Biochemist: The target is a group II intron maturase-specific domain-containing protein from Alteromonas mediterranea: MFMNSELATNDIRRAIDAAIGRYHNNPIKLGATHVDGWGDHFKKLRGVWYRLCPLDGWVKARKFEVLYGDFKKL

The starting antibody Fv, numbered sequentially along each chain, is: VH: EVKLEESGGGLVQPGGSMKLSCVASGFTSHKIVINWVRQSPEKGLEWVAEIRPQIPTDVTYYAESVKGRFTISSDKSKRSVYLQMNNLRAEDTGIYFCSLLEYDFLYWGQGTLVTVSS VL: QAVVTQESALTTSPGETVTLTCRSSTGASLGDYIINWVQEKPDHLFTGLIGGTSNRQPGVPARFSGSLIGDKAALTITGAQTDDEAIYFCALVGKNTSVFGGGTKLTVL

Co-folded model of the target and the binder:
């Protein structure tokens, strides 16, 4: 329920992005260095974390994501 | 609208066990943290435990006062989070709230009373 | 382990602006936390007001605002109403723990 219902909403968004071709890029090729515990990709530039957003590119990570993401190096 | 409903509280003797439940709905992100927080006259609001529904396994943390005695868990199919409380002590008495952190926002249930008394 | 300090009580009047403050006993460590303001009304009815220092939760009236003032988090009520009489908790929500202040009892007379 917590993961599945919210994940279903995100799956629809990801499917739309894939249809327009933006989500096909390999996150590592785009510069991602880490992944969080929910599957999103991140990089750190000059001490600041950024999340890879399929629609908007690299966006500044929210404090919640940095505190709770449990980032793992790719 | 985020809604949280706690249940399972009641009267229990010292050394006993009890399991609390929290049903959560209305949140829109999969990036959530669920907490148990208790309120007592002696200590005010006290964080007890948290669970982060993550991949491949949930991540959990506990307050030192309950570590080893309490276990937080989830059942995603039932939209539920649980707090198994073992070896209960008088100082565990309080109103137990389930709270949900979705990004920056904190949501609360109505609480369930736990009384540990002889 | 952080200890959160809040005013124990404040009194204001309808229409006045009042500011409640929240400080960690360790000083300038607020950046390690998500800072939330929570309202408690009888009987034990908790409602989130402000998250992430300054972001008003959905449904919360515009008279409530949050900010940082120096080493303190602040909750400001601009144009207090009698219905704002409540206990207000500051919550420092962090990675491995969350810490709550003792609460400020706001009286509106």
């Amino acid at each position: 329920m917590f993961m599945n219902s919210e994940l279903a909403t995100n799956d629809i968004r990801r499917a739309i992005d894939a249809a327009i071709g933006r989500y096909h890029n390999n996150p590592i090729k785009l510069g991602a260095t880490h992944v969080d515990g929910w599957g999103d990709h991140f990089k750190k530039l000059r001490g600041v974390w950024y999340r890879l957003c399929p629609l908007d590119g690299w966006v500044k990570a929210r404090k919640f994501e940095v505190l709770y993401g449990d980032f793992k190096k790719l | 609208e985020v809604k949280l409903e706690e249940s399972g509280g009641g009267l229990v003797q010292p050394g006993g066990s009890m399991k609390l439940s929290c049903v959560a709905s209305g949140f829109t992100s999969h990036k959530i943290v669920i907490n148990w927080v208790r309120q007592s006259p002696e200590k005010g609001l006290e964080w007890v435990a948290e669970i982060r529904p993550q991949i491949p396994t949930d991540v959990t943390y506990y307050a030192e006062s309950v570590k080893g005695r309490f276990t937080i868990s989830s059942d995603k199919s039932k939209r539920s989070v649980y707090l198994q409380m073992n070896n209960l002590r008088a100082e565990d008495t309080g109103i137990y709230f389930c709270s949900l952190l979705e990004y920056d926002f904190l949501y609360w249930g109505q609480g369930t009373l736990v009384t540990v008394s002889s | 382990q952080a200890v959160v300090t809040q005013e124990s009580a404040l009194t204001t009047s309808p229409g006045e602006t009042v500011t409640l403050t929240c400080r960690s006993s360790t000083g300038a460590s607020l950046g390690d936390y998500i800072i939330n303001w929570v309202q408690e009304k009888p009987d034990h009815l908790f409602t989130g007001l402000i998250g992430g220092t300054s972001n008003r939760q959905p449904g919360v009236p515009a008279r409530f605002s949050g900010s940082l003032i120096g080493d303190k988090a602040a909750l400001t009520i601009t144009g207090a109403q009698t219905d704002d009489e409540a206990i207000y908790f500051c919550a420092l929500v962090g990675k491995n723990t969350s810490v709550f202040g003792g609460g400020t009892k706001l009286t509106v007379l």

Structural biologist: All structures and verdicts on binding here are computed, not measured.

Biochemist: The first round is heavy-chain H30R/I32V, in CDR-H1. H30 packs against target W38 and makes a backbone hydrogen bond with it; I32 grazes target W38 and F64. Good idea or bad?

Structural biologist: Good idea: predicted affinity rises, and this becomes the working design. R30 still hydrogen-bonds to target W38 and adds a salt bridge to D40, while V32 stays peripheral. Pairing arginine with that acid plausibly helps, though neither change is tested alone.

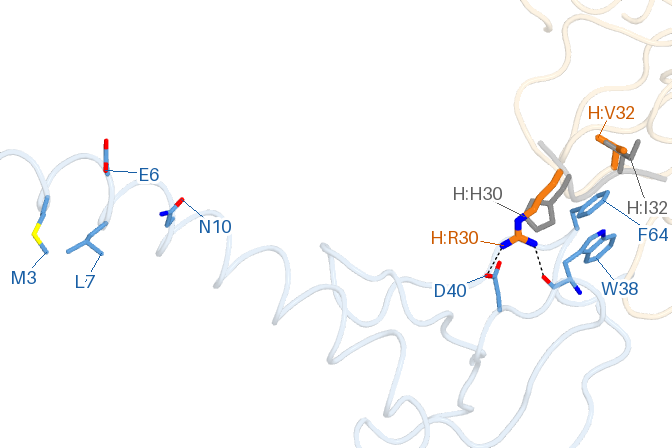
Heavy-chain H30R/I32V near target W38, D40 and F64, with old side chains gray, new ones orange and target residues blue. Each close-up shows one of several predicted models, with close polar atoms joined by dashes; the text counts only contacts that most of the models share.

Biochemist: Next is heavy-chain R30V/K31Q/R52Y. R30 pairs with target D40, K31 with D36, D40 and E65, and R52, in CDR-H2, with D70. Is affinity lost or gained?

Structural biologist: Predicted affinity drops sharply, and no reliable binding arrangement emerges. Removing three positive charges that face acids is the likely cause.

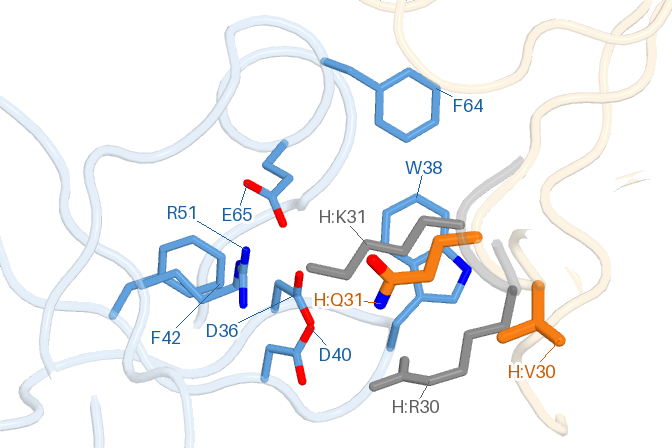
Heavy-chain K31Q/R30V overlaid on the earlier pose, near target D36, W38, D40 and E65.

Biochemist: Describe the effect of heavy-chain K31L/Q54I. Besides its salt bridges, K31 lies against target W38 and F64. Q54 touches target G37 and W38 and hydrogen-bonds to Y68's backbone.

Structural biologist: Predicted affinity falls steeply, again without a trustworthy pose. These hydrocarbon side chains can form neither salt bridges nor hydrogen bonds, which probably explains it.

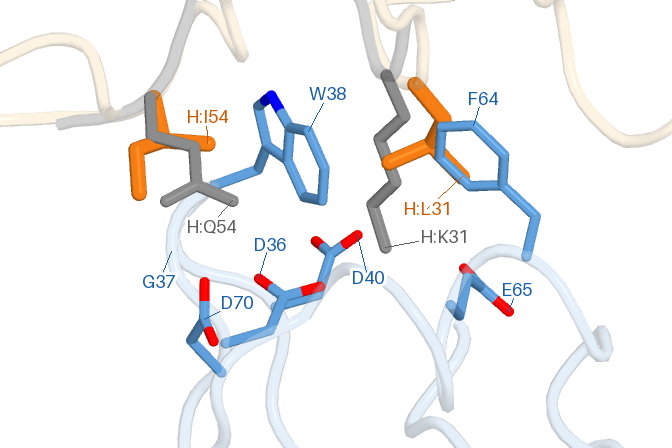
Heavy-chain K31L/Q54I overlaid on the earlier pose, near target G37, W38, D40 and E65.

Biochemist: Judge heavy-chain V32I/E50S/Y103R. V32 is peripheral, E50 brushes target Y68, and Y103, in CDR-H3, rests on target R62, F64 and E65. Does binding drop?

Structural biologist: Yes, in the prediction. S50 has no stable contact, and heavy-chain Q54 and I55 lose hydrogen bonds. R103 touches only target R62, so repulsion between the arginines may contribute.

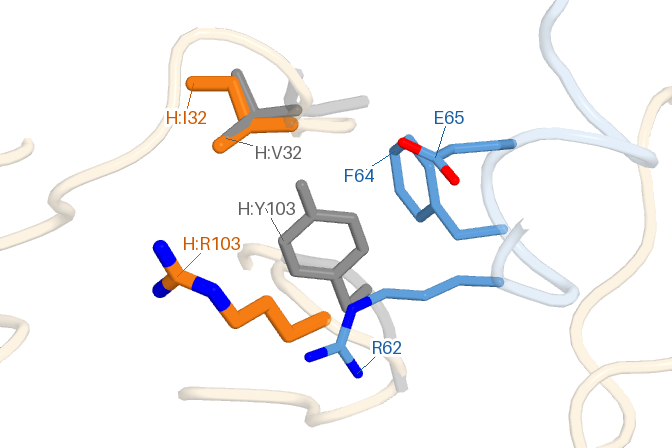
Heavy-chain Y103R/V32I near target R62, F64 and E65.

Biochemist: Is light-chain G31D/I35V/Q57F a good idea? G31, in CDR-L1, makes a backbone hydrogen bond to target K63; the others have no lasting contact.

Structural biologist: It is: predicted affinity rises, and all three carry forward. D31 keeps that bond, V35 and F57 stay off the target, and heavy-chain D104 gains a salt bridge to target R62. Extra negative charge may suit this basic patch, but the benefit could be indirect.

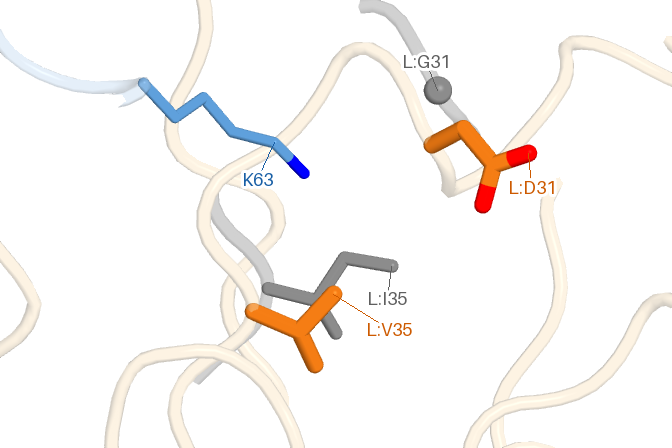
Light-chain G31D/I35V near target K63.

Biochemist: Heavy-chain V32N/D104P alters the peripheral valine and the aspartate paired with target R62. Loss or gain?

Structural biologist: A large predicted loss, with no dependable pose. Proline removes the charge and may distort CDR-H3, while asparagine could unsettle CDR-H1.

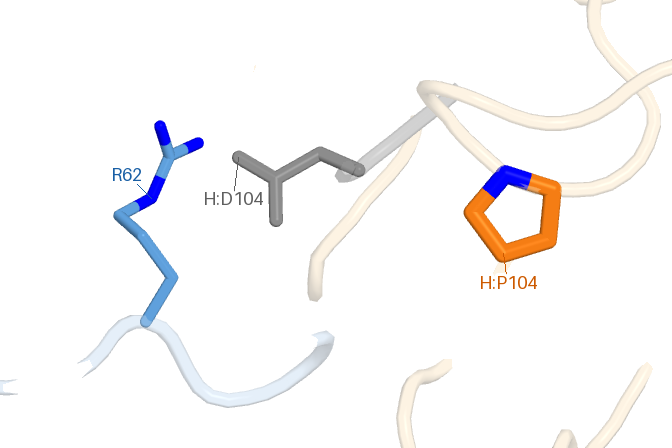
Heavy-chain D104P overlaid on the earlier pose, beside target R62.

Biochemist: What happens with heavy-chain V33W/Q54T? V33 sits against target F64 and Y68, and Q54 now hydrogen-bonds to target D70 as well as Y68.

Structural biologist: Predicted affinity falls a long way. T54 loses both bonds, and W33 and heavy-chain L101 both lose target F64. Threonine seems too short, and tryptophan may crowd the aromatic patch.

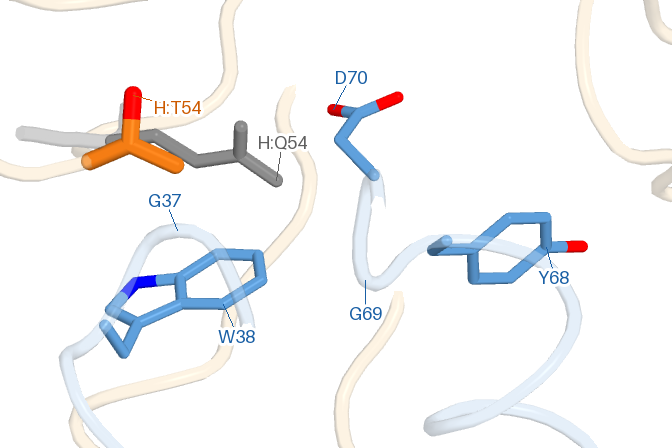
Heavy-chain Q54T near target G37, W38, Y68 and D70.

Biochemist: Consider heavy-chain V32I/I55K. V32 skims target W38 and F64; I55, in CDR-H2, bonds backbone to backbone with target G37. Does binding drop?

Structural biologist: No, it is predicted to hold steady, so the working design stays. K55 keeps the bond, which needs no particular side chain. I32 seems harmless too, hinting that R30 mattered more in round one.

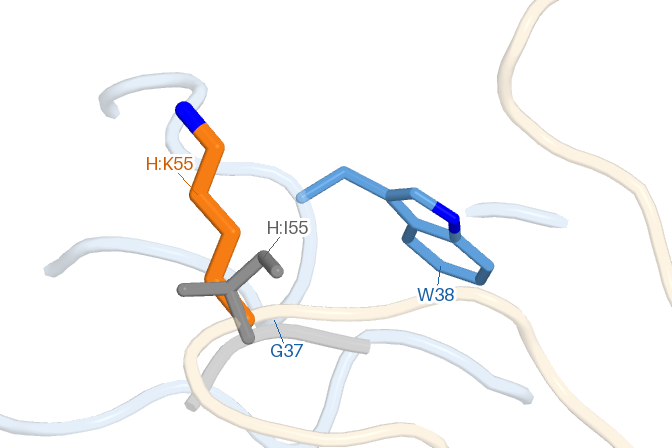
Heavy-chain I55K near target G37 and W38.

Biochemist: Now heavy-chain V33M with light-chain D31Q. The valine contacts target F64 and Y68, and the aspartate has its backbone bond to target K63. Good or bad?

Structural biologist: Neither, really. Predicted binding is level, and the pair isn't kept. Both sets of contacts survive. Flexible methionine apparently fits the aromatic patch, and light-chain position 31 seems not to need its charge after all.

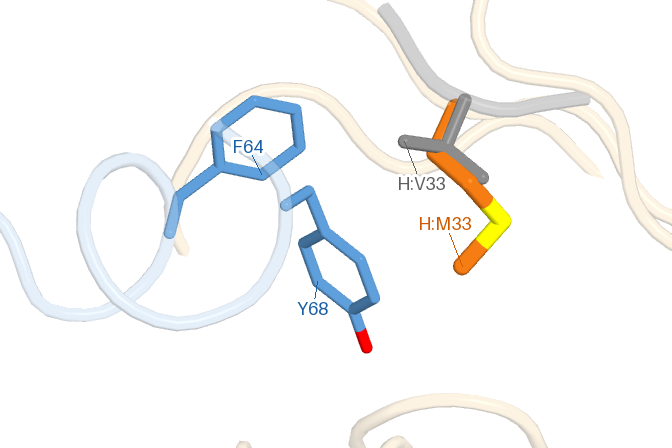
Heavy-chain V33M near target F64 and Y68.

Biochemist: In light-chain T53A/V93L, T53 has no regular target contact, and V93, in CDR-L3, just brushes target L67 and Y68. Does affinity go down or up?

Structural biologist: Up, by prediction, and both join the working design. A53 stays off the target, L93 makes a backbone hydrogen bond to target Y68, and heavy-chain V59 now touches target D70. The loops may seat better, though the credit can't be divided.

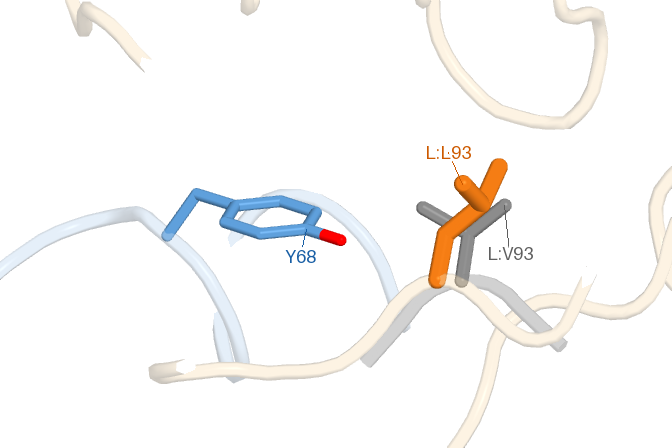
Light-chain V93L beside target Y68.

Biochemist: Describe the effect of heavy-chain K31Y/Y103D. K31 bridges target D36, D40 and E65; Y103 leans on target R62 and F64.

Structural biologist: Predicted affinity falls. Y31 keeps aromatic packing and hydrogen-bonds to target D40, but loses the salt bridges. D103 pairs with target R62 while heavy-chain D104 lets go, so that bridge merely moves and probably cannot compensate.

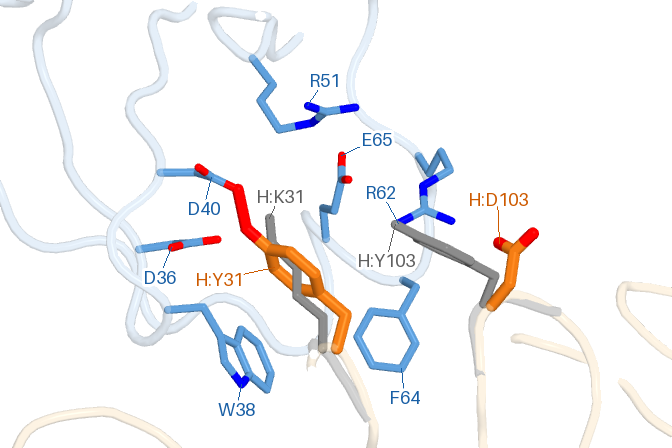
Heavy-chain K31Y/Y103D near target D36, D40, R62, F64 and E65.

Biochemist: Judge heavy-chain K31M with light-chain K95I. The first lysine meets those same acids; the second, in CDR-L3, touches target L67. Does binding weaken?

Structural biologist: Yes, it is expected to. I95 still touches target L67, but M31 retains only W38. Methionine resembles lysine without its charge, suggesting that the acids need a positive partner.

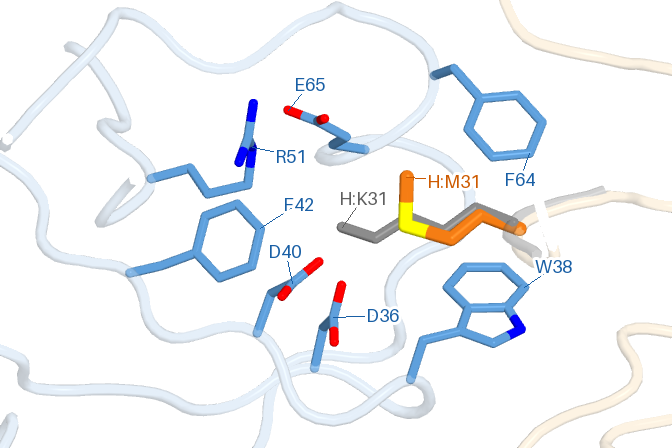
Heavy-chain K31M near target D36, W38, D40 and E65.

Biochemist: How about heavy-chain I55F/L101V? I55 has its backbone bond to target G37, and L101, in CDR-H3, contacts target F64 and Y68. Good idea?

Structural biologist: Neither good nor bad: predicted binding barely moves, and the working design stands. F55 keeps the bond, but V101 loses target Y68. Heavy-chain D104's salt bridge and light-chain L93's hydrogen bond also disappear, so neither looks essential.

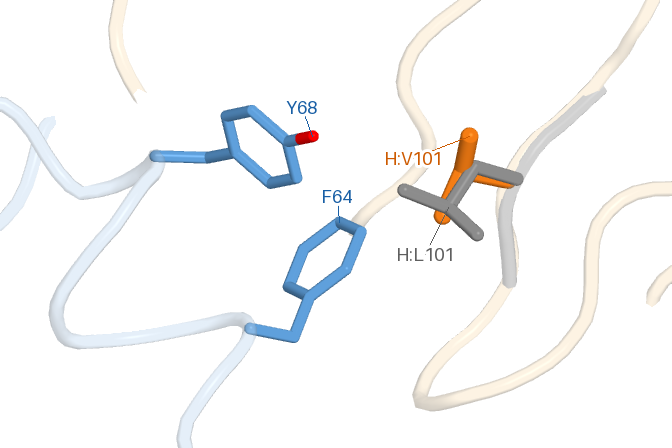
Heavy-chain L101V near target F64 and Y68.

Biochemist: Take heavy-chain P53L with light-chain Y33N. The old residues make backbone hydrogen bonds to target W38 and K63, respectively. Gain or loss?

Structural biologist: Neither is predicted, so they aren't adopted. Both bonds persist, presumably because they don't depend on these side chains.

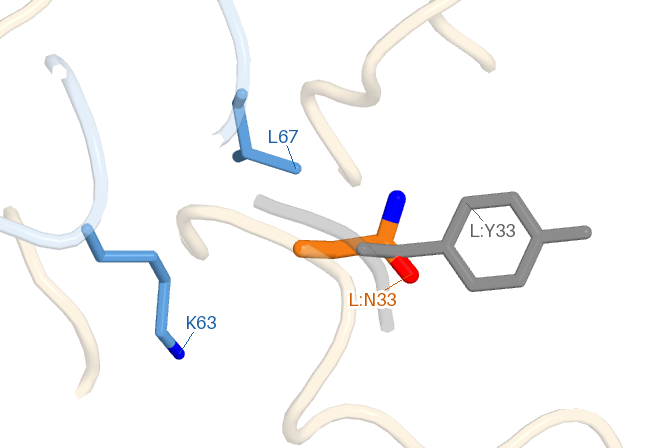
Light-chain Y33N near target K63 and L67.

Biochemist: Describe heavy-chain R52F/Q54I with light-chain L30D. R52 packs against target Y68 and pairs with D70, Q54 hydrogen-bonds to both, and L30 grazes target K63.

Structural biologist: Predicted affinity falls. F52 and I54 still pack but lose those polar links. Light-chain D30 and K95 gain salt bridges to target K63 and D70, respectively, which apparently cannot make up for the CDR-H2 losses.

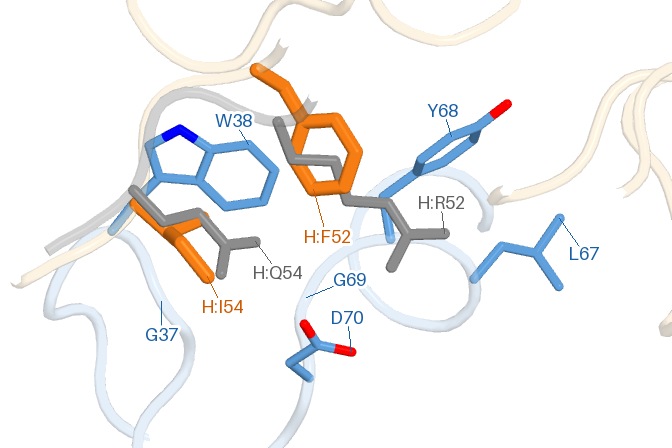
Heavy-chain Q54I/R52F near target G37, W38, Y68 and D70.

Biochemist: Which design is best overall?

Structural biologist: The one from round ten, with heavy-chain H30R/I32V and light-chain G31D/I35V/T53A/Q57F/V93L. Its modelled interface is confident, and it is predicted to bind far better than the start: VH: EVKLEESGGGLVQPGGSMKLSCVASGFTSRKVVINWVRQSPEKGLEWVAEIRPQIPTDVTYYAESVKGRFTISSDKSKRSVYLQMNNLRAEDTGIYFCSLLEYDFLYWGQGTLVTVSS VL: QAVVTQESALTTSPGETVTLTCRSSTGASLDDYIVNWVQEKPDHLFTGLIGGASNRFPGVPARFSGSLIGDKAALTITGAQTDDEAIYFCALLGKNTSVFGGGTKLTVL

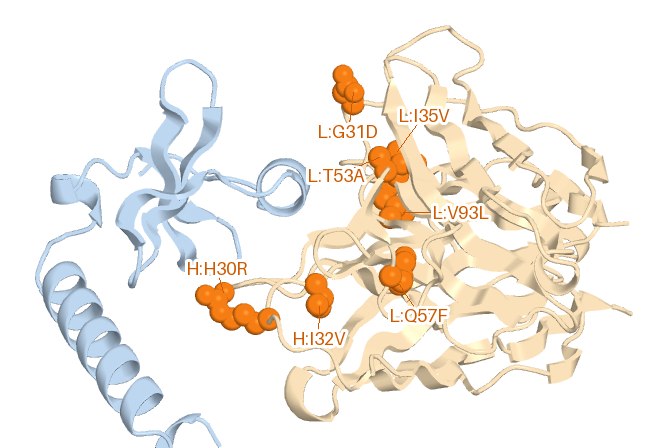
The final complex, with the target pale blue, the binder pale orange and side chains that differ from the start as orange spheres.

Biochemist: So what does this target want?

Structural biologist: The predictions favor positive charges facing its acids: heavy-chain R30 at D40, K31 at D36, D40 and E65, and R52 at D70. Heavy-chain Q54 supplies a long polar side chain for target Y68 and D70. Every variant replacing heavy-chain K31, R52 or Q54 fares worse, although always with other changes alongside.

Target F64, L67 and Y68 suit moderate hydrophobic side chains, at heavy-chain 33 and 101 and light-chain 34. Near target R62, the models favor keeping heavy-chain Y103 and D104. Backbone contacts leave more freedom at heavy-chain 53 and 55 and light-chain 31 and 33.

The predictions argue against neutralizing heavy-chain 31, and more tentatively against heavy-chain N32, W33, R103 and P104.